Shaping a small binder for a siderophore-interacting protein

An arginine on a strand of the target, a siderophore-interacting protein from Actinomycetes, is the landmark of this site: five side chains of an 88-residue minibinder gather around it. All structures and outcomes here are computed rather than measured, so experiments could tell a different story.

Target, possibly one domain of the protein: MPKTSRGTTMHPISLREVNVVRTSDLTPGMRRVTLAGPQLDAFTSDNGLDQPAFRTDGFDDEIRLVFPHPGQSEPLLPVQIEGSVRPADEGRVLSRAYTVRRWDPARGELDVDFVKHGTGVATTWAERAEPGDGIHFFGP

Starting binder: MSLEEKVVEQLKKAFKKKGIKLDKKAAKKLEKQVAKLAKDEKVREFFEKVLEDGKFVENTKVSASPNGLSVTIEDDEGNVLAFFVPIQ

Predicted complex (target, then binder):
Amino acid sequence: MPKTSRGTTMHPISLREVNVVRTSDLTPGMRRVTLAGPQLDAFTSDNGLDQPAFRTDGFDDEIRLVFPHPGQSEPLLPVQIEGSVRPADEGRVLSRAYTVRRWDPARGELDVDFVKHGTGVATTWAERAEPGDGIHFFGP
Amino acid sequence: MSLEEKVVEQLKKAFKKKGIKLDKKAAKKLEKQVAKLAKDEKVREFFEKVLEDGKFVENTKVSASPNGLSVTIEDDEGNVLAFFVPIQ
């Protein structure tokens, strides 16, 4: 197994799965979803590649959330390769860019804010999100 | 020009458009990372598609930090290649 990923000084692109721990309506038009899970710590991807702990230190505060296509219960995922994420072998990955609104490393919690009352895949997901629901995202 | 060379040329334009200066060391590391990525057939297909669209720079988001360079490229269908170039 690899001894190091150089993760202490590097910010590779990692595909992670997390779960909703809470939701909060900040305004009538804005919902905050708080995400957590063990893959926010260092972990090994399903294909055997080591991924560093999640961090946002001013490099780029943007992540991409991955959603199932309308009518599907499971997302098509991009492929983790070393330090990078590439398109799936077959089909189209449905992803949307979102700002990391808050990262709390002491709690291991990540906040993302969603506009409410839209018809897009991300808005629809956020309106239905409940504690325990899983979602994937990728980013530095 | 090879595929890899065309991609690097476009990436350098994207960094320049964002006002990010790449020194020789960073440029060399970018070249190495693109060459590594281009060994994957699906990545090659993605690069070819985005180059053919003629909107490579417009479809590419770049940033820099002391630790390295971040690149995200989106094709016209919403597919994404995202990668990091370590500089340290």

That arginine is the target's Arg86, met by the binder's Asp40, Lys42, Val43 and Leu81, while the fifth side chain, Phe46, joins the cluster through the neighbouring target Pro87. The binder's third strand runs along the target, with a backbone hydrogen bond from its Ala82 to target Val85, and ends near target Met10 and His11. Every substitution is made in the binder, on the best design so far.

Q: If Ser70→Leu and Leu81→Val go into the binder, is the predicted complex more or less stable?

A: Less stable, and no reliable pose emerges. Ser70, on the second strand, grazes target Ile13 and Pro140, while Leu81, on the third, rests against target Arg86. Valine may be too short to keep that contact, but either substitution could be responsible.

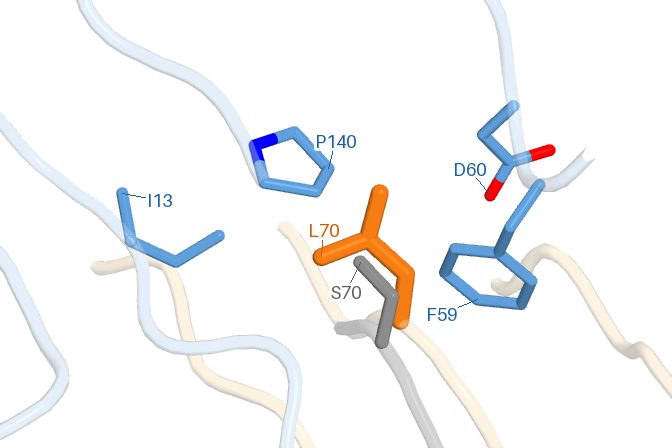
Ser70→Leu near target Ile13, Phe59, Asp60 and Pro140, with the old side chain gray, the new one orange and target residues blue. Dashes in these pictures mark polar contacts in a single prediction; the text goes by what most predictions agree on, which may be fewer bonds.

Q: Should we expect Val80→Tyr with Phe83→Tyr to boost binding?

A: No, expect a steep decline. On the third strand, Val80 sits against target Arg64 and Phe138, and Phe83 against target Ser84. The variant cannot be placed with confidence, so crowding by a ring at 80 or an unsatisfied hydroxyl at 83 is only a guess.

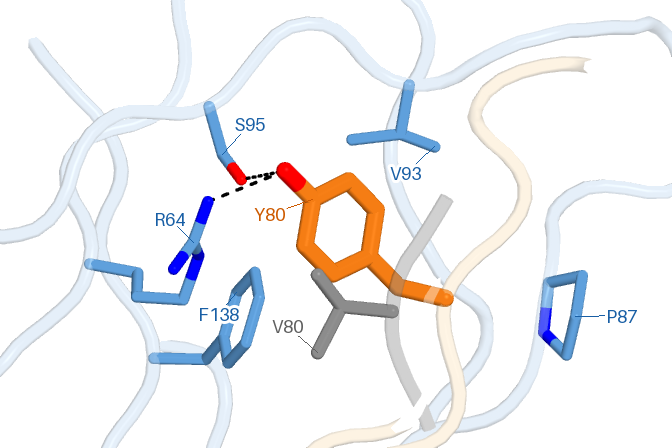
Val80→Tyr with target Arg64, Val93, Ser95 and Phe138.

Q: Predicted gain, loss or no change from Asn79→Gly with Phe84→Tyr?

A: Loss, again without a trustworthy pose. Asn79 touches target Pro87 and Arg92 and hydrogen-bonds to the backbone of target Val93, while Phe84 leans on target His11. Glycine gives up the side chain and may loosen the third strand, though its effect is not isolated.

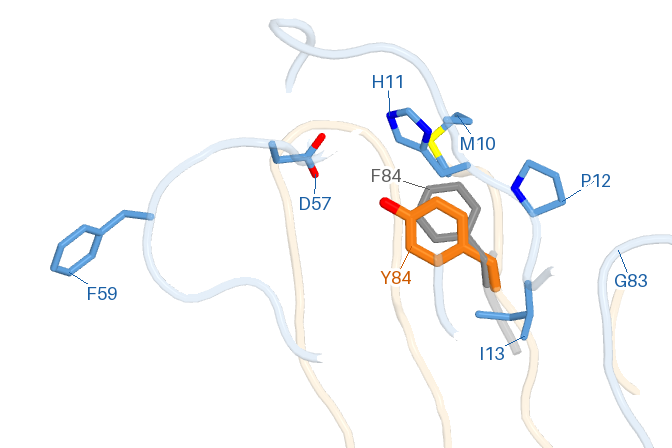
Phe84→Tyr with target Met10, His11, Pro12 and Ile13.

Q: Does the Phe83→Leu variant outperform the best design so far in predicted binding?

A: Yes, it outperforms, and Leu83 is kept. Leucine only brushes target Ile13, Gly83 and Ser84, where the ring pressed on Ser84. Elsewhere, binder Leu37 gains contact with target Ile81, while binder Glu74 loses its salt bridge to target Arg64. The smaller side chain may let the binder's second helix settle closer.

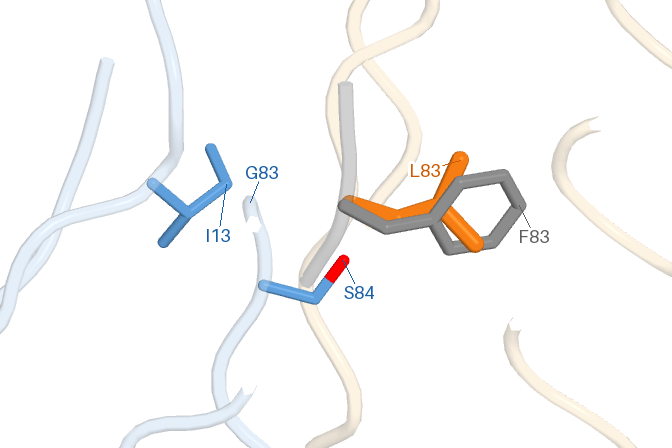
Phe83→Leu with target Ile13, Gly83 and Ser84.

Q: With Lys42→Arg, does the modelled binder become less sticky toward the target?

A: No, it becomes stickier, and Arg42 is carried forward. From the third helix, lysine touches target Arg86 and Asp89 and hydrogen-bonds to the Asp89 backbone. Arginine keeps Arg86, meets target Pro87 and bonds to the backbone of target Ala88 instead. The charge is unchanged, so its flat tip, rich in hydrogen-bond donors, probably fits this loop better.

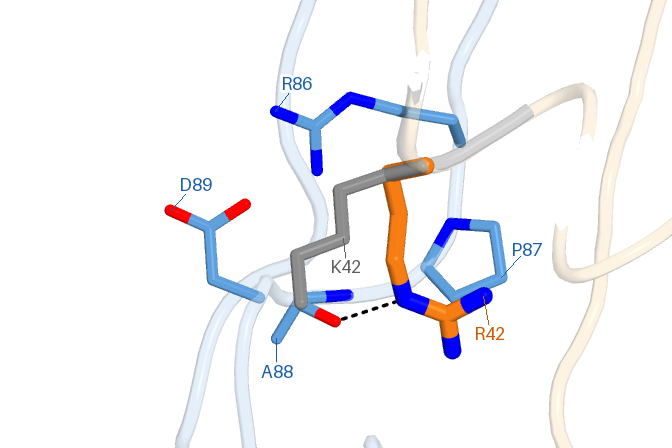
Lys42→Arg with target Arg86, Pro87, Ala88 and Asp89.

Q: Are Arg42→Lys, Leu83→Phe and Phe84→Tyr together likely to hurt the interaction?

A: Yes, they likely hurt it badly. Lys42 returns to target Asp89, Phe83 makes only glancing contacts, and Tyr84 keeps target His11 while trading Ile13 for Met10 and Pro12. The binder's Leu37 and Pro66 lose target Ile81 and Phe59, respectively. Two helpful substitutions are undone at once, so this says little about tyrosine.

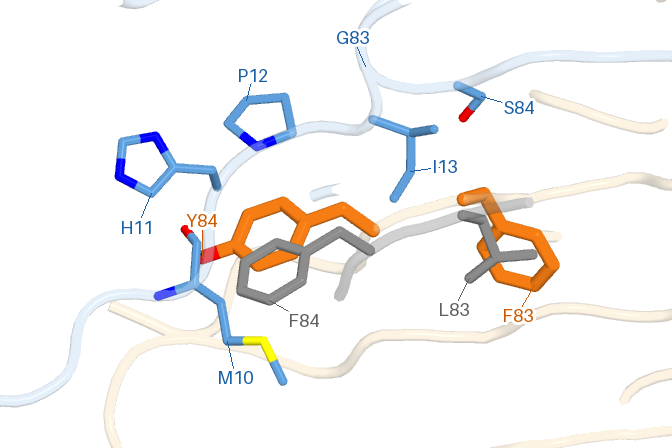
Phe84→Tyr and Leu83→Phe with target Met10, His11, Pro12, Ile13 and Ser84.

Q: Would Leu37→Met make the computed complex more or less stable?

A: Less stable. Leucine, on the second helix, meets target Ile81, whereas methionine lies against target Ser84. Exchanging a hydrophobic partner for a small polar one plausibly explains the drop.

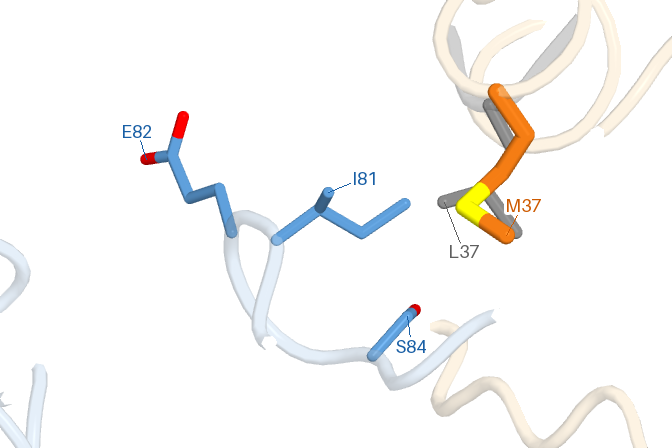
Leu37→Met with target Ile81, Glu82 and Ser84.

Q: Should we expect a boost in binding from Val43→Asn?

A: No, expect a large decline, with no dependable pose. Val43, on the third helix, lies against target Arg86. Arginine has a long nonpolar stem, and a polar amide probably suits it poorly; asparagine may also weaken the helix.

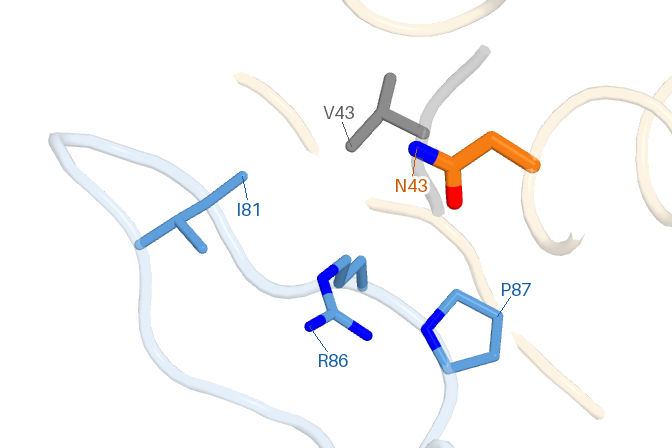
Val43→Asn with target Ile81, Arg86 and Pro87.

Q: Does the prediction show gain, loss or no change from Ser65→Gly, Ser70→Asn and Phe84→Tyr?

A: Gain, and all three are kept. Gly65, on the first strand, gives up serine's contact with target Phe59. Position 70 swaps a hydrogen bond to target Asp60 for contact with target Pro140, which Tyr84 also reaches while retaining target His11 and Ile13. Binder Asn67 loses His11. Better coverage of Pro140 may help, but the credit belongs to the set.

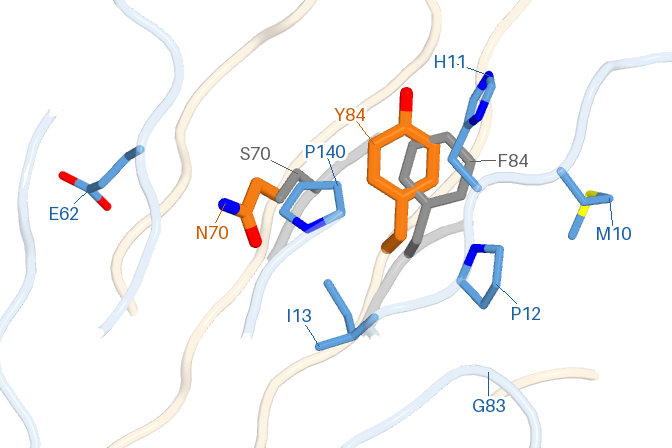
Phe84→Tyr and Ser70→Asn with target His11, Ile13, Glu62 and Pro140.

Q: Is the Asp40→Ser variant predicted to bind better than the best design so far?

A: No, it underperforms. Asp40, in a loop between helices, forms a salt bridge with target Arg86, which the neutral serine scarcely reaches. Binder Thr72 and Glu74 pick up target Arg64, and binder Val80 picks up target Val93, but these apparently cannot replace the charge pair.

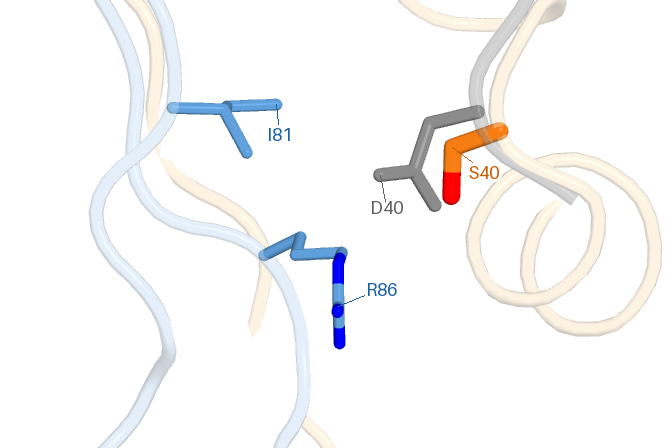
Asp40→Ser with target Ile81 and Arg86.

Q: Does Leu37→Arg make the binder less sticky in the prediction?

A: Yes, much less sticky. Arginine still touches target Ile81 and adds a salt bridge to target Glu82. The binder's Glu74 and Tyr84 also gain target Arg64 and Pro12, respectively, so the contacts do not explain the result. Since methionine also loses here, leucine's compact, branched shape may be what matters.

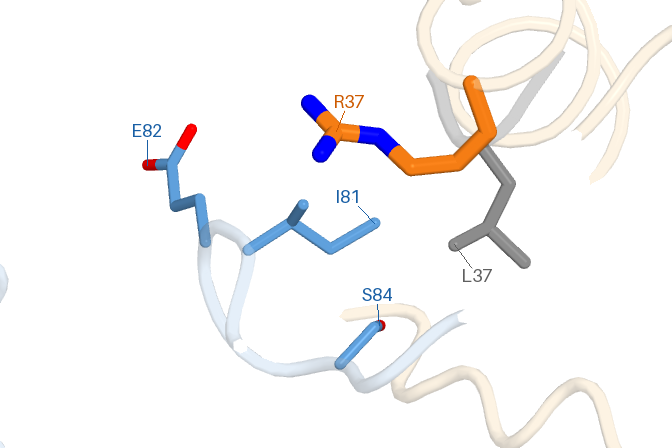
Leu37→Arg with target Ile81, Glu82 and Ser84.

Q: Is the interaction likely to suffer from Val80→Tyr, Leu81→Met and Pro86→His?

A: Yes, it likely suffers greatly, and the pose becomes uncertain. These third-strand positions previously meet target Arg64 and Phe138 (Val80), Arg86 (Leu81) and Met10 (Pro86). Tyr80 now features in two large losses, which makes its bulk suspect, but it has other substitutions alongside it both times.

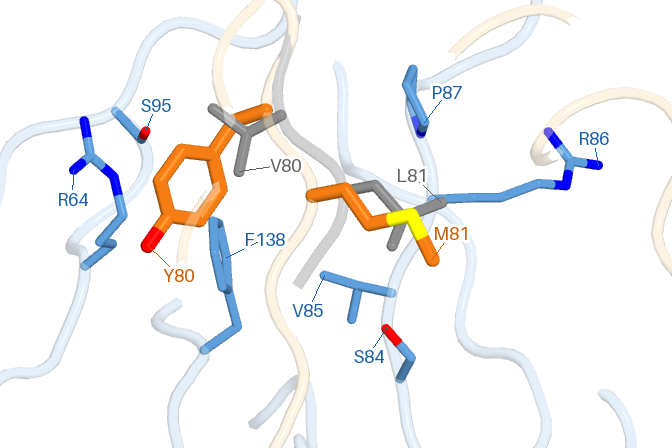
Val80→Tyr and Leu81→Met with target Arg64, Val85, Arg86 and Phe138.

Q: With Pro86→Met in the binder, is the modelled complex more or less stable?

A: About equally stable, so proline stays. At the end of the third strand, proline rests on target Met10, while methionine just skims target Thr9 and His11. The proline contact therefore seems to contribute little.

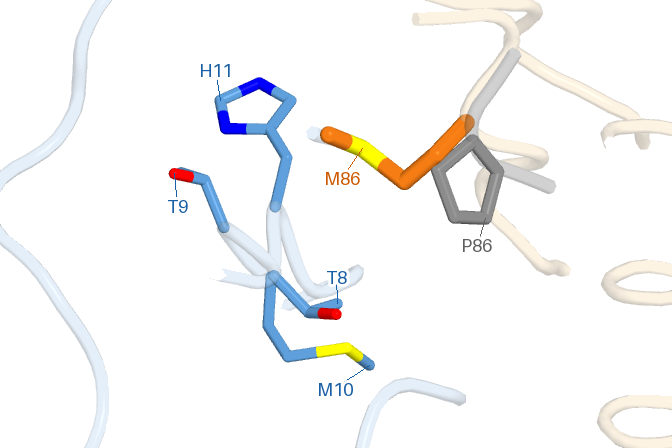
Pro86→Met with target Thr8, Thr9, Met10 and His11.

Q: Can we expect Asn79→Trp to boost binding?

A: No, expect a sharp decline. Tryptophan keeps asparagine's contact with target Pro87 and adds target Ala88 and Gly91. However, binder Leu37 loses target Ile81, binder Asp40 is no longer snug against target Arg86, and binder Arg42 leaves Pro87 and sits close to the like charge of Arg86. The large ring seems to disturb the whole cluster, outweighing new contacts with target Arg64 and Val93.

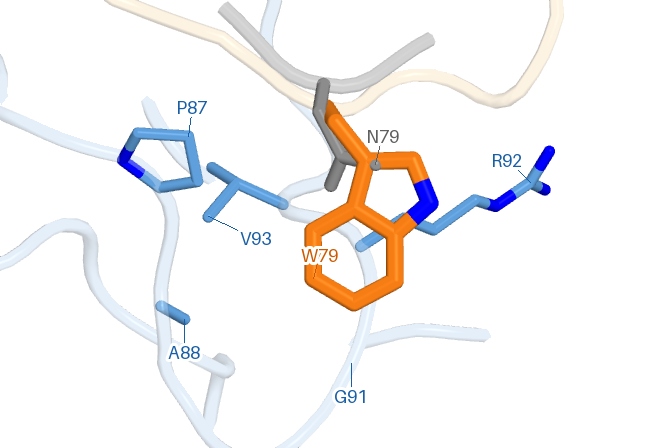
Asn79→Trp with target Pro87, Ala88, Gly91 and Arg92.

Q: Computed gain, loss or no change from Leu81→Gly?

A: A heavy loss, with no credible pose. Glycine removes the side chain that supports target Arg86 and makes the third strand more flexible. The losing variants containing valine or methionine here also fit a preference for leucine, though only glycine is tested alone.

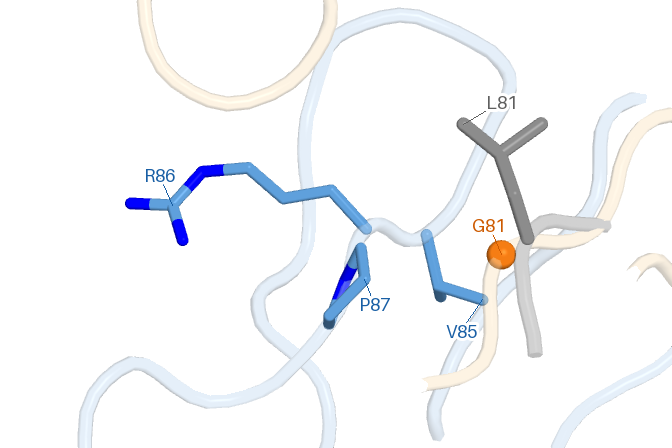
Leu81→Gly with target Val85, Arg86 and Pro87.

Q: Does the Leu83→Phe variant beat the best design so far at modelled binding?

A: No, it falls far behind. Both side chains touch target Ile13 and Ser84 only lightly, and the ring also grazes target Gly83. Binder Glu74 gains its bridge to target Arg64, but the binder's Leu37, Asp40 and Tyr84 lose close contact with target Ile81, Arg86 and Ile13, respectively. The ring may act as a wedge, holding its neighbours off the target.

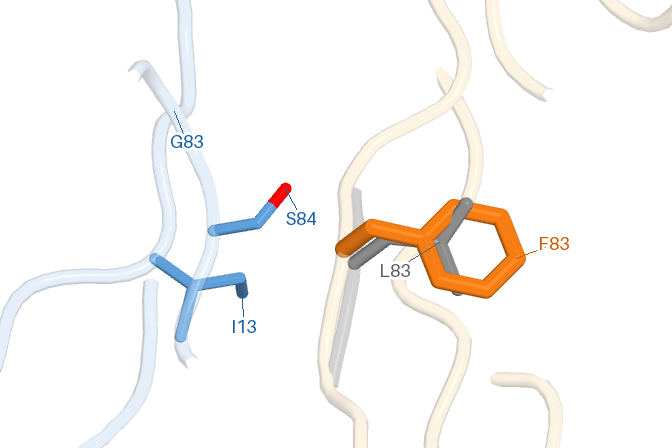
Leu83→Phe with target Ile13, Gly83 and Ser84.

Q: Do Lys36→Ala, Asp40→Glu and Arg42→Met leave the binder less sticky, as computed?

A: Yes, far less sticky. Ala36, on the second helix, loses lysine's salt bridge to target Glu82, while Glu40 preserves the bridge to target Arg86. Met42 touches target Arg86 and Asp89 but loses Pro87 and the Ala88 hydrogen bond. The lost polar links are plausible causes, neither isolated, and new contacts with target Glu62 and Arg64 do not compensate.

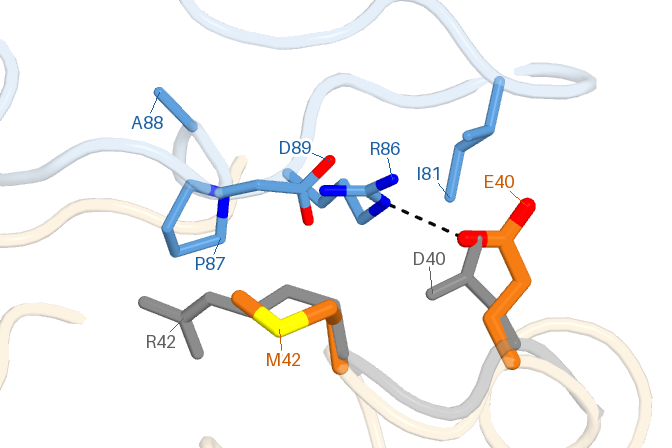
Arg42→Met and Asp40→Glu with target Arg86, Pro87, Ala88 and Asp89.

Q: Is Arg42→Lys alone likely to hurt the interaction?

A: Yes, it likely does. Lysine again abandons target Pro87 and Ala88 for Asp89, and binder Glu77 loses a backbone hydrogen bond to target Arg92. Positive charge alone appears insufficient at this position.

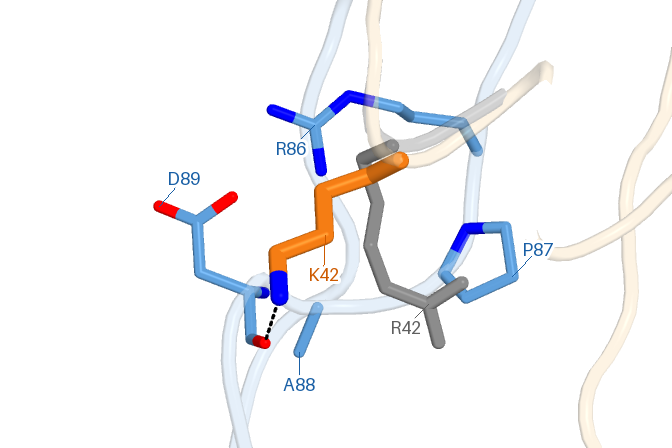
Arg42→Lys with target Arg86, Pro87, Ala88 and Asp89.

Q: If Pro86→Lys and Gln88→Asp go in, is the predicted complex more or less stable?

A: More stable, and both are kept. Lys86 gives up proline's contact with target Met10, and terminal position 88 has no steady partner before or after. The pose shifts: binder Asn67 now touches Met10 and hydrogen-bonds to its backbone, although binder Tyr84 loses target Ile13 and binder Lys61 nears the like-charged target Arg64. The benefit seems indirect and cannot be assigned to either substitution.

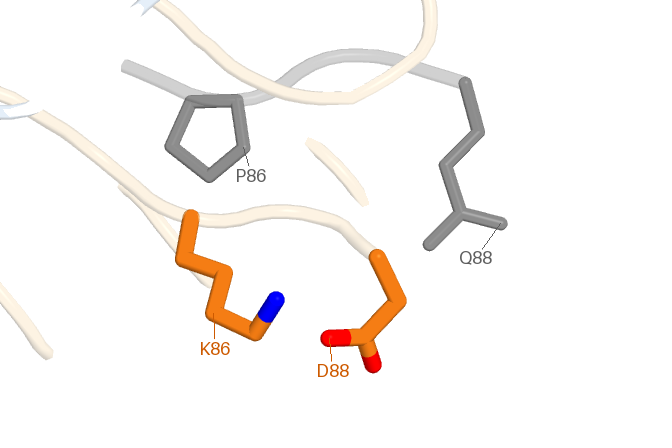
Pro86→Lys and Gln88→Asp, with the old binder laid onto the new pose and no target residue close enough to draw.

This last variant is the best overall, with a confidently modelled interface and far better predicted binding than the start. It carries Lys42→Arg, Ser65→Gly, Ser70→Asn, Phe83→Leu, Phe84→Tyr, Pro86→Lys and Gln88→Asp.

Final binder: MSLEEKVVEQLKKAFKKKGIKLDKKAAKKLEKQVAKLAKDERVREFFEKVLEDGKFVENTKVSAGPNGLNVTIEDDEGNVLALYVKID

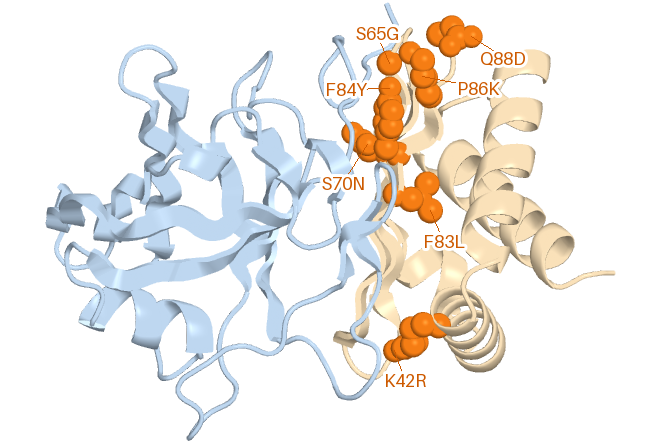
The whole final complex, with the target pale blue, the binder pale orange and side chains that differ from the start as orange spheres.

The predictions favor a binder that surrounds target Arg86, with an acidic side chain at 40, nonpolar Val43 and Leu81, and Arg42 reaching the adjoining Pro87 and Ala88. They favor leucine at 37, against target Ile81, and leucine over phenylalanine at 83. The best design also keeps Lys36 paired with target Glu82, a small Val80 against target Arg64 and Phe138, and the Ala82 backbone bond to target Val85. Its Asn67, Asn70 and Tyr84 engage the target loop around Met10 and His11, though their separate contributions are untested.

The predictions argue against large rings at binder positions 79 and 83, and possibly 80, against asparagine at 43, and against stripping the side chain from 81. Extra contacts are an unreliable guide here, since Arg37 and Trp79 both add some and both sharply lower predicted binding.